The target was the regulatory protein RecX from Actinomadura, possibly a single domain of it: MSSGGEAPGGEAPGGEALGGKSSGGETPGTKASGGVGAAGTEAAAREHCLRLLTSAPRTRAQLADALRRKSVPDDVADRVLDRLTAAGLIDDEAFAQAWVQSRHAGRGLAKRALAAELRRRGVADETVNDAVDALDPEQEEHTARALVDRKLRSTRGADPTKRMRRLVGMLARKGYSPALSYRLVKEALAEEGTDPESLPEPPPPAD

The starting binder was a 113-residue nanobody: EVQLVESGGGVVQPGGSLRLSCVASRITVSGRLMAWYRQTPGNQRDWLATIYGNGFTRYADSVKGRFTVSRDNAKNTVYLQMNSLRPEDTALYYCRDILGDYWGQGTLVTVSS

Structure prediction before any mutation:
């Protein structure tokens, strides 16, 4: 997988929403030309973005939302964000690629969950799809199997149908397909001695 | 006053490797947004690589796969490992503390036979 060249101990890109509420009530939309001079506003906006970027990469949308909360006019914000992009400090493609690798490795997320997380952070659909498509399906299956193996012990004591539901549910929340989830869990329970015929059949393949 | 001092430049054959160092004073490099740039005569400085406070790294397409940025907090130093060097990598290399907008003086890398 595309893990080459990463520094040891690399951290995930910054994932949290920046600042307070990110959506909201209508602001009076007429503050495009604020009271502070354009050079001072632009400098302050740049500094704010750089402070947010200091700890971790951010998407353009995350920084745009942060500037909007500071009441930076859209034209000033766009100029600042364009300059930071030209300087290589904003790069949604790099953000998406790093997010996929970090969250799959660290939390076991599959393509569907990774795509949803990237979209919530404002990454454009084409960039999201390119990033998640780089994730190898064989790698996904290996990760899913490891997750099931680690979780098996925590479901002991429940009847096999309950165990299956909990384990399949865990994989579903991480974005794995129903067909793969069902197969892997059924195999893992059988390896512990559960009669495979006592478990539900897999659902028919989806479209 | 904050100082960044680059070193490790020199003359190297194509295909060779060099490791540049950027030693900081009056700031700690830990948790800081640090970057490497290079400049050829008559041109603007080109961004090469960035290391974020959380350790995440990014690279310009022209150097991706060949260059690696890293940080040693105990030595207060940022490194640029340059492998598979090409004549077009010949330039003056700068380290930068981006938030503070401090630059080093640069270290010259010459790639020639």
């Amino acid at each position: 997988m595309s893990s080459g060249g990463e520094a040891p101990g690399g951290e995930a890109p910054g994932g949290e929403a920046l600042g307070g509420k990110s959506s909201g009530g209508e602001t009076p939309g007429t503050k495009a030309s604020g009271g502070v001079g354009a050079a001072g506003t632009e400098a302050a906006a740049r500094e704010h973005c750089l402070r947010l970027l200091t700890s971790a990469p951010r998407t353009r949308a995350q920084l745009a939302d942060a500037l909007r909360r500071k009441s930076v006019p859209d034209d000033v914000a766009d100029r600042v964000l364009d300059r930071l992009t030209a300087a290589g400090l904003i790069d949604d493609e790099a953000f998406a690629q790093a997010w996929v690798q970090s969250r799959h490795a660290g939390r076991g997320l599959a393509k569907r969950a990774l795509a949803a997380e990237l979209r919530r952070r404002g990454v454009a659909d084409e960039t999201v799809n390119d990033a998640v498509d780089a994730l190898d399906p064989e790698q996904e299956e290996h990760t899913a199997r490891a997750l099931v193996d680690r979780k098996l012990r925590s479901t002991r004591g429940a009847d096999p149908t309950k165990r299956m539901r909990r384990l399949v549910g865990m994989l579903a929340r991480k974005g794995y397909s129903p067909a793969l989830s069902y197969r892997l869990v059924k195999e893992a329970l059988a390896e512990e001695g559960t009669d495979p015929e006592s478990l539900p059949e897999p659902p028919p393949p989806a479209d | 006053e904050v100082q960044l001092v680059e070193s490790g430049g020199g003359v190297v054959q194509p295909g060779g490797s060099l490791r540049l160092s950027c030693v900081a004073s009056r700031i700690t490099v830990s948790g800081r947004l640090m970057a490497w740039y290079r400049q050829t005569p008559g041109n603007q400085r080109d961004w090469l690589a960035t290391i974020y406070g959380n350790g995440f790294t990014r690279y310009a397409d022209s150097v991706k796969g060949r260059f690696t940025v890293s940080r040693d907090n105990a030595k207060n130093t940022v490194y640029l490992q340059m492998n598979s060097l090409r004549p077009e990598d010949t330039a003056l290399y700068y380290c930068r503390d981006i938030l503070g907008d401090y630059w080093g003086q640069g270290t010259l890398v010459t790639v020639s036979s």

Numbering runs sequentially along each chain and follows no antibody scheme. All structures and binding effects described here were computed, not measured.

The site spanned two stretches of RecX: a helix and loop from R46 to P57, and a helix–loop–helix segment from A86 to A98. Target L50, L53 and L89 offered a hydrophobic patch, which the binder covered with L33 of CDR1, Y52 of CDR2, and I98 and L99 of CDR3. Elsewhere in CDR2, G53 and N54 made backbone-to-backbone hydrogen bonds with target T54 and S55, F56 lay against target P57 and A98, and R58 formed a salt bridge with target D91.

Each candidate was made by substituting binder residues in the template, meaning the best design so far, and was compared with that template.

Taken on its own, G55S appeared to disfavor predicted binding. This CDR2 glycine had only grazed target A7, G10 and E11, and the serine brushed target G4 in a shifted pose. Such faint contacts did not explain the decline, although glycine may have allowed a loop shape less comfortable for serine.

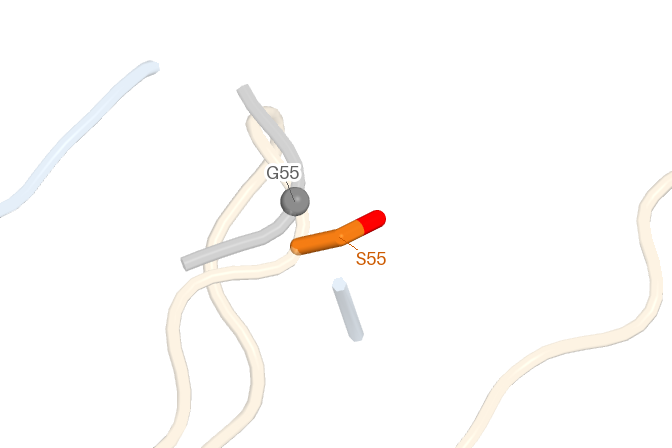
G55S, with the old side chain gray and the new one orange; target residues, blue in the close-ups, were too distant to draw here. These views use one predicted model apiece and draw its polar contacts as dashes; the text counts only contacts that most of the models share.

Scoring G53T/N54K/L99Q suggested far poorer predicted binding. No reliable pose emerged. In the template, binder G53 and N54 had held their backbone against the target's, where a branched threonine might not fit, and L99 had rested on target L50 and R51, a contact that polar glutamine might weaken. Any of the three substitutions could have been responsible.

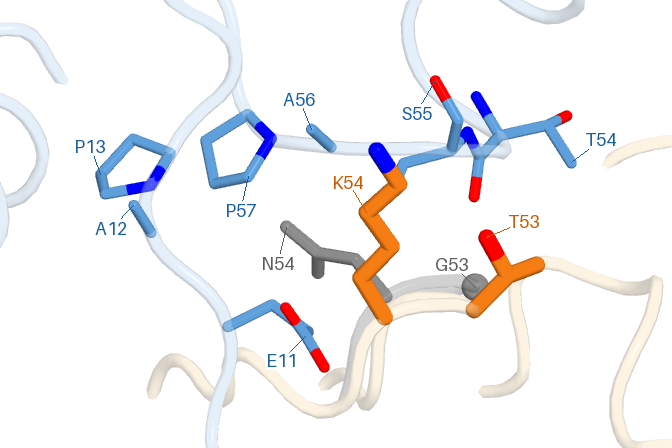
N54K and G53T laid onto the template's pose, beside target E11–P13 and T54–P57.

In the L33M/Y52L/Y59I candidate, predicted recognition of the target was far poorer than in the template. The binder could not be placed with confidence. Its Y52 had covered target L53, A56 and P57 while hydrogen-bonding to the backbone of target L89, and leucine offers neither the ring nor the hydroxyl. That loss was a plausible cause, but binder L33 had also touched target L53 and T54. Binder Y59 had been peripheral.

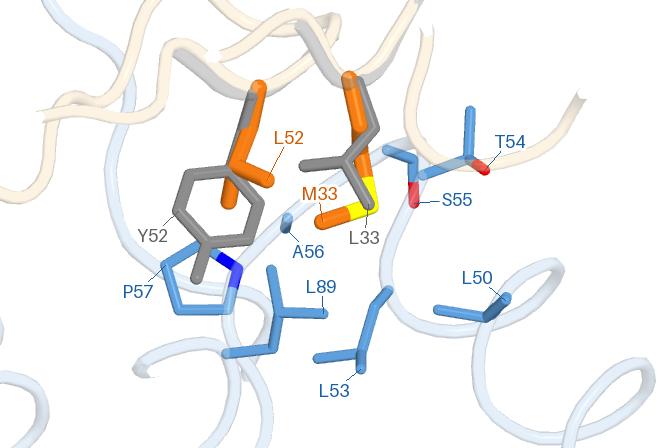
Y52L and L33M laid onto the template's pose, with target L50, L53–P57 and L89.

The affinity prediction for Y52F/G53A/N54D was a steep decline from the template. Modest as the substitutions looked, they left no dependable pose. Phenylalanine removed the hydroxyl available to the backbone of target L89, alanine added a methyl group near target T54, and aspartate brought a charge toward target S55 and A56. This part of CDR2 seemed to have a demanding fit.

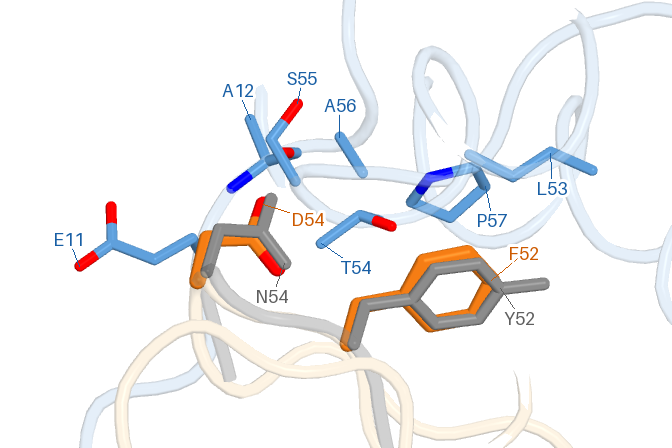
Y52F and N54D laid onto the template's pose, near target E11, A12 and L53–P57.

When Y52D/R58T/Y59L was modeled, the complex was strongly destabilized. With no trustworthy pose, only the old contacts offered clues. Aspartate put a charge where the binder's tyrosine had met nonpolar side chains, and burying an unpaired charge is costly. Threonine, meanwhile, could not reproduce the salt bridge from binder R58 to target D91.

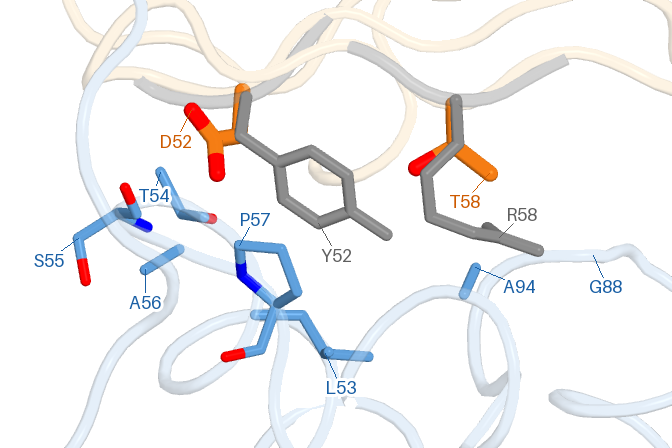
Y52D and R58T laid onto the template's pose, with target L53–P57, G88 and A94.

The R58L/I98D candidate was predicted to lose much of its affinity. It found no convincing placement. Leucine could replace neither the arginine's salt bridge with target D91 nor its hydrogen bond to the backbone of target G88. Aspartate seemed equally ill suited to target L50 and L89, where the isoleucine had sat. The starting design remained the template.

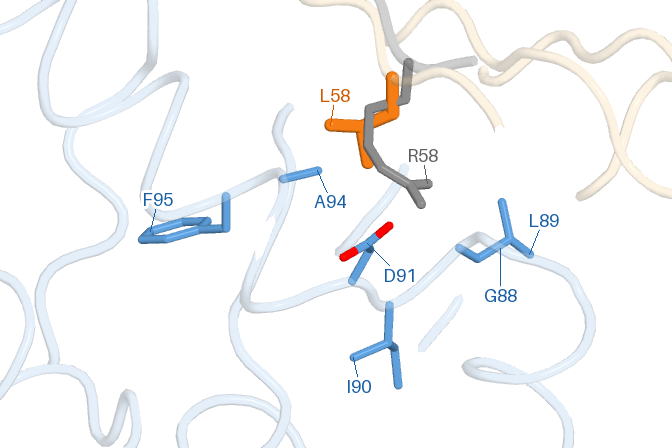
R58L beside target G88–D91, A94 and F95.

Taken together, G31Q/G55S/R58N appeared to favor predicted binding, and this candidate became the template. In a shifted pose, binder N58 hydrogen-bonded to target D91 in place of the arginine's broader contacts, so the salt bridge was dispensable. Binder Q31 only skimmed target T54, as glycine had, and S55 had no lasting contact. Since G55S alone had been unfavorable, the gain probably involved the other substitutions, perhaps because the shorter asparagine let the binder settle differently.

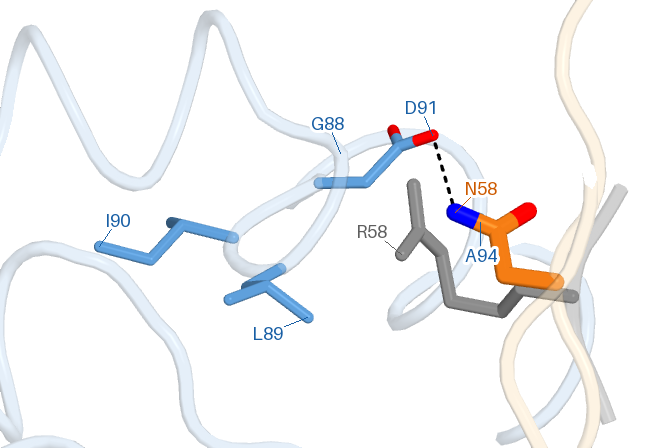
R58N beside target G88–D91 and A94.

Scoring N54F suggested poorer predicted binding. The phenylalanine still touched target S55 but lost the backbone hydrogen bond to it, along with the contact with target A56. As the pose moved, binder Y52 came away from target A56 and P57. Binder N58 gained a hydrogen bond to the backbone of target G88 and packing against D91, apparently too little to compensate. Changing a side chain can thus cost a bond made by the backbone.

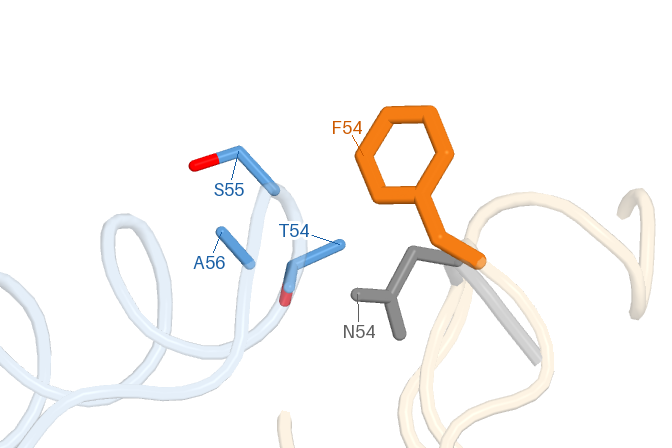
N54F with target T54, S55 and A56, the old binder laid onto the new pose.

In the Y52H candidate, predicted recognition improved over the template, and the substitution was carried forward. Histidine kept the contacts with target L53, A56 and P57, but in a shifted pose it hydrogen-bonded to the backbone of target L53 instead of L89. A smaller ring that could both pack and hydrogen-bond seemed to suit this spot.

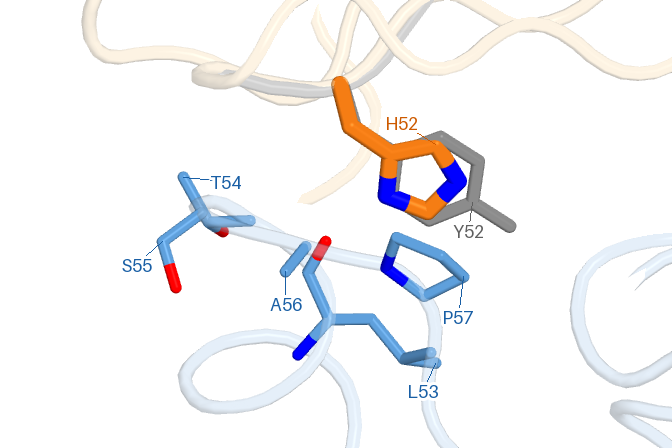
Y52H with target L53–P57, the old binder laid onto the new pose.

For L33D/G53S, computed affinity fell far below the template's. The binder adopted a different pose, with D33 contacting target A158 and the backbone of D159 and forming a salt bridge with target K162, to which binder S53 also hydrogen-bonded. A charge facing target L53, or an added side chain near target T54, may have made the original site unfavorable. Attractive new contacts were no guarantee of a better complex.

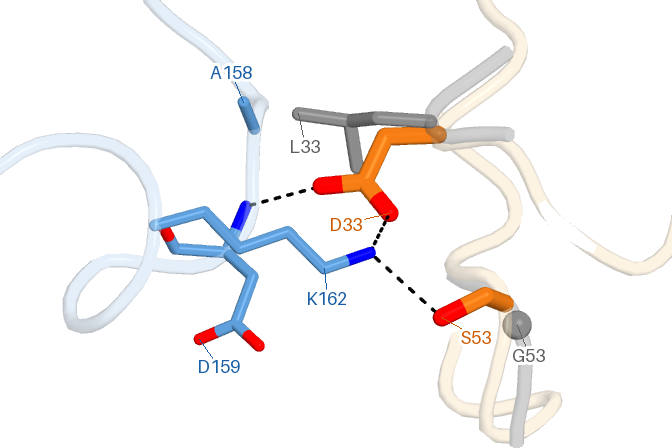
L33D and G53S with target A158, D159 and K162, the old binder laid onto the new pose.

When L33Q/R96P/I98A was modeled, the complex was greatly destabilized. No pose was well supported. Removing binder R96 might have relieved repulsion from target R46, but proline could also have distorted CDR3. The other substitutions withdrew hydrophobic cover, glutamine from target L53 and alanine from target L50 and L89. Whether removing the charge was useful remained unknown.

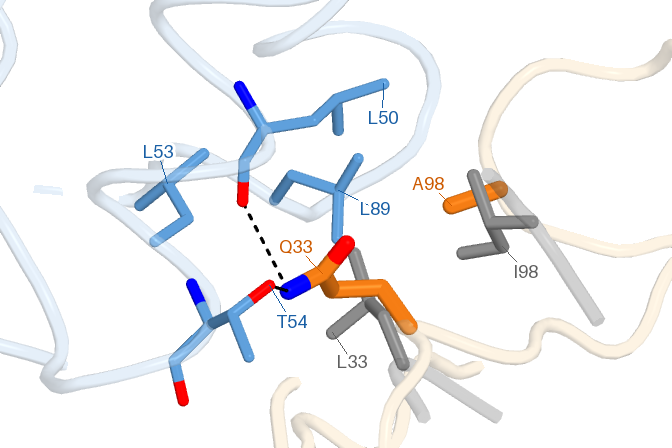
L33Q and I98A near target L50, L53, T54 and L89.

The H52Y/I98P candidate gained predicted affinity and became the template. The restored tyrosine recovered its hydrogen bond to the backbone of target L89. Binder P98 kept contact with target L89, gave up L50, and hydrogen-bonded through its backbone to target R46. As the pose shifted, binder L33 reached target L89, and binder Y37 and T50 hydrogen-bonded to the backbone of target A87 and G88, respectively, while binder L99 left target R51.

This candidate differed from the earlier G31Q/G55S/R58N template only by I98P, so the gain over that design belonged to proline. Its rigid ring may have held CDR3 in a shape that seated the whole binder better. Histidine at 52 was not tested alongside it.

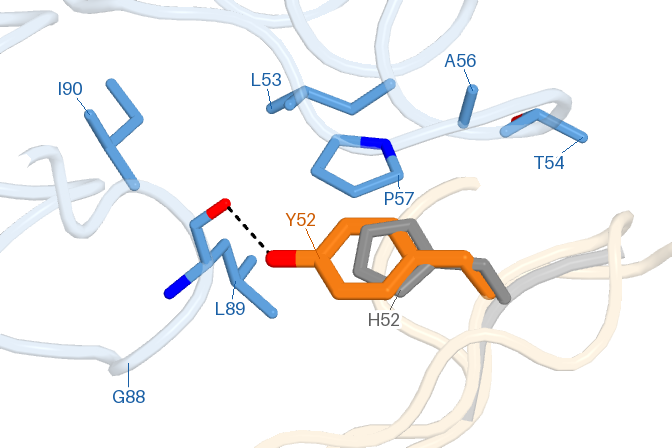
H52Y with target L53, T54, A56, P57 and G88–I90, the old binder laid onto the new pose.

As a set, S55G/N58L/P98V appeared to disfavor predicted binding strongly. The binder's placement became uncertain. Leucine could not make the asparagine's hydrogen bond to target D91, and valine, though hydrophobic enough for target L89, lacked proline's backbone constraint. Either seemed a likelier cause than the return to glycine at 55, which had been preferable in the starting design.

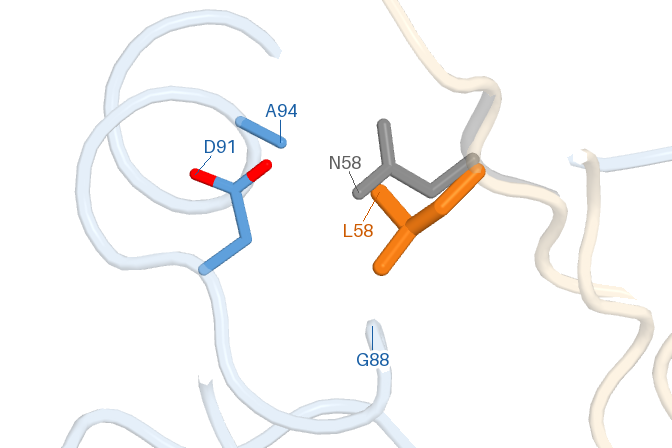
N58L laid onto the template's pose, near target G88, D91 and A94.

Scoring R32G suggested weaker predicted binding. Both the old and the new CDR1 residue made only glancing contact with target T54. The shifted pose even restored contacts from binder L33 to target T54 and from binder L99 to target R51, so the contacts did not account for the result. Glycine may have made the loop too flexible.

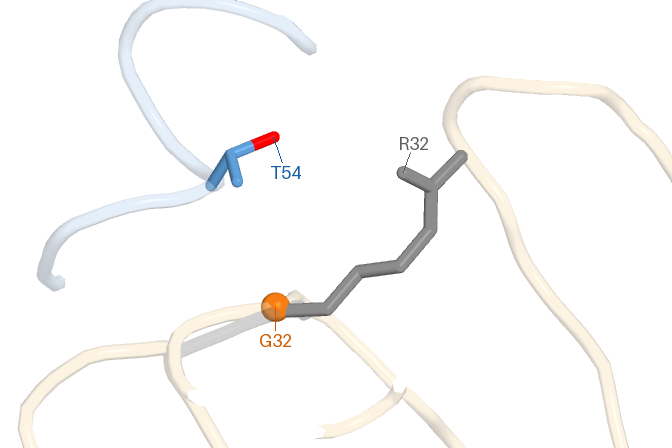
R32G with target T54, the old binder laid onto the new pose.

In the F56N/P98F/L99Q candidate, modeled recognition was far poorer than in the template. Binder N56 retained target P57 but lost A98. Binder F98 still met target L89 but lacked the hydrogen bond to R46, and binder Q99 traded packing against target L50 for a hydrogen bond to T54. The pose moved, and the hydrogen bonds from binder Y37 and T50 disappeared. That fitted the idea that proline helped seat the binder, without isolating its role.

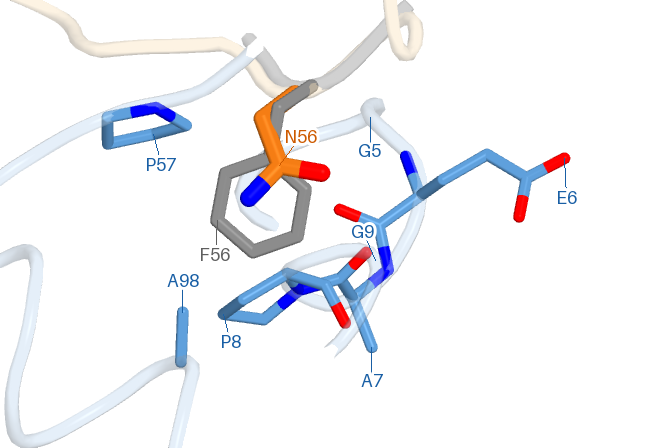
F56N near target G5–G9, P57 and A98.

The affinity prediction for Q31G/F56A showed no clear departure from the template, which was kept. Binder position 31 still only brushed target T54, and in a shifted pose the new alanine touched target P57 but not A98. Unless the two effects canceled, neither the glutamine nor the aromatic ring contributed much. That hinted at R58N as the useful part of the earlier G31Q/G55S/R58N gain.

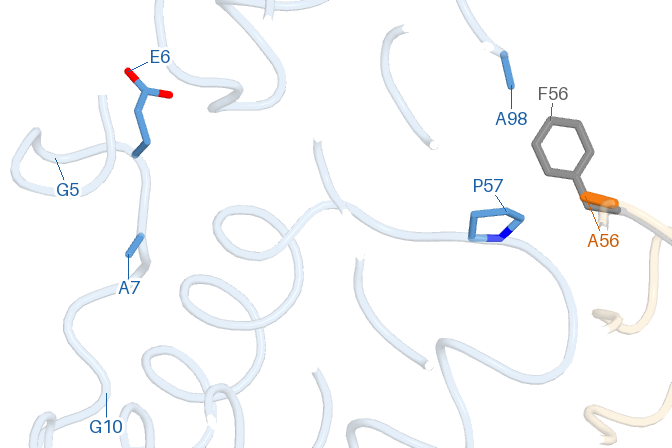
F56A near target G5–A7, G10, P57 and A98.

When S55E was modeled, the stability of the complex was essentially unaffected, and the template stood. The pose shifted, but neither serine nor glutamate held a persistent contact with the target. The added charge probably stayed in solvent, where it cost and earned little.

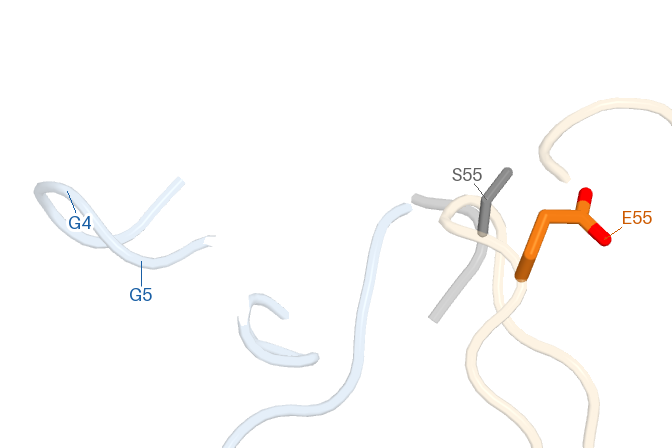
S55E near target G4 and G5.

The best design overall carried G31Q/G55S/R58N/I98P. Its interface was modeled with confidence, and it was predicted to bind far better than the starting nanobody.

Its sequence was: EVQLVESGGGVVQPGGSLRLSCVASRITVSQRLMAWYRQTPGNQRDWLATIYGNSFTNYADSVKGRFTVSRDNAKNTVYLQMNSLRPEDTALYYCRDPLGDYWGQGTLVTVSS

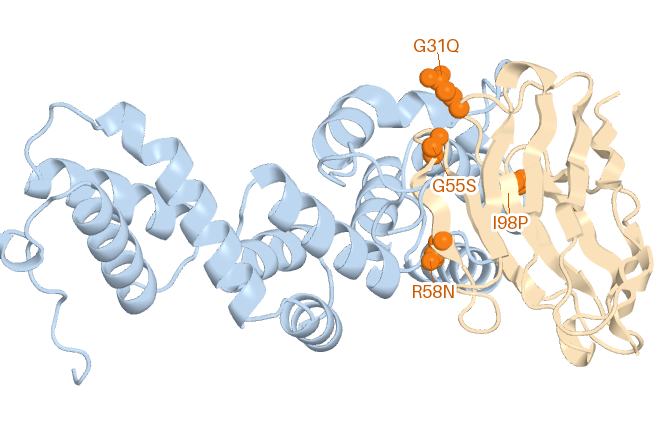
The whole final complex, with the target pale blue, the binder pale orange, and side chains that differ from the start as orange spheres.

The predictions favored a binder that covered target L50, L53 and L89 with nonpolar side chains and hydrogen-bonded to the backbone around them. In CDR2, that meant a ring able to hydrogen-bond at 52, either tyrosine or histidine, followed by G53 and N54 pairing with the backbone of target T54 and S55. Binder position 58 fared best with a polar partner for target D91, and asparagine sufficed. Leucines at binder 33 and 99 supplied hydrophobic cover, while proline was favored at 98, in a pose that let binder Y37 and T50 reach the backbone of target A87 and G88, beside the packing of framework W47. Binder positions 31, 55 and 56 looked more tolerant in the final template.

The predictions disfavored a bulky ring at binder 54 and glycine at 32, each tested alone. They also went against candidates that added a side chain at 53, removed the ring or its hydrogen-bonding group at 52, placed leucine or threonine at 58, or put polar or charged residues at 33, 98 or 99. Those warnings came from combined substitutions, so each was less certain individually.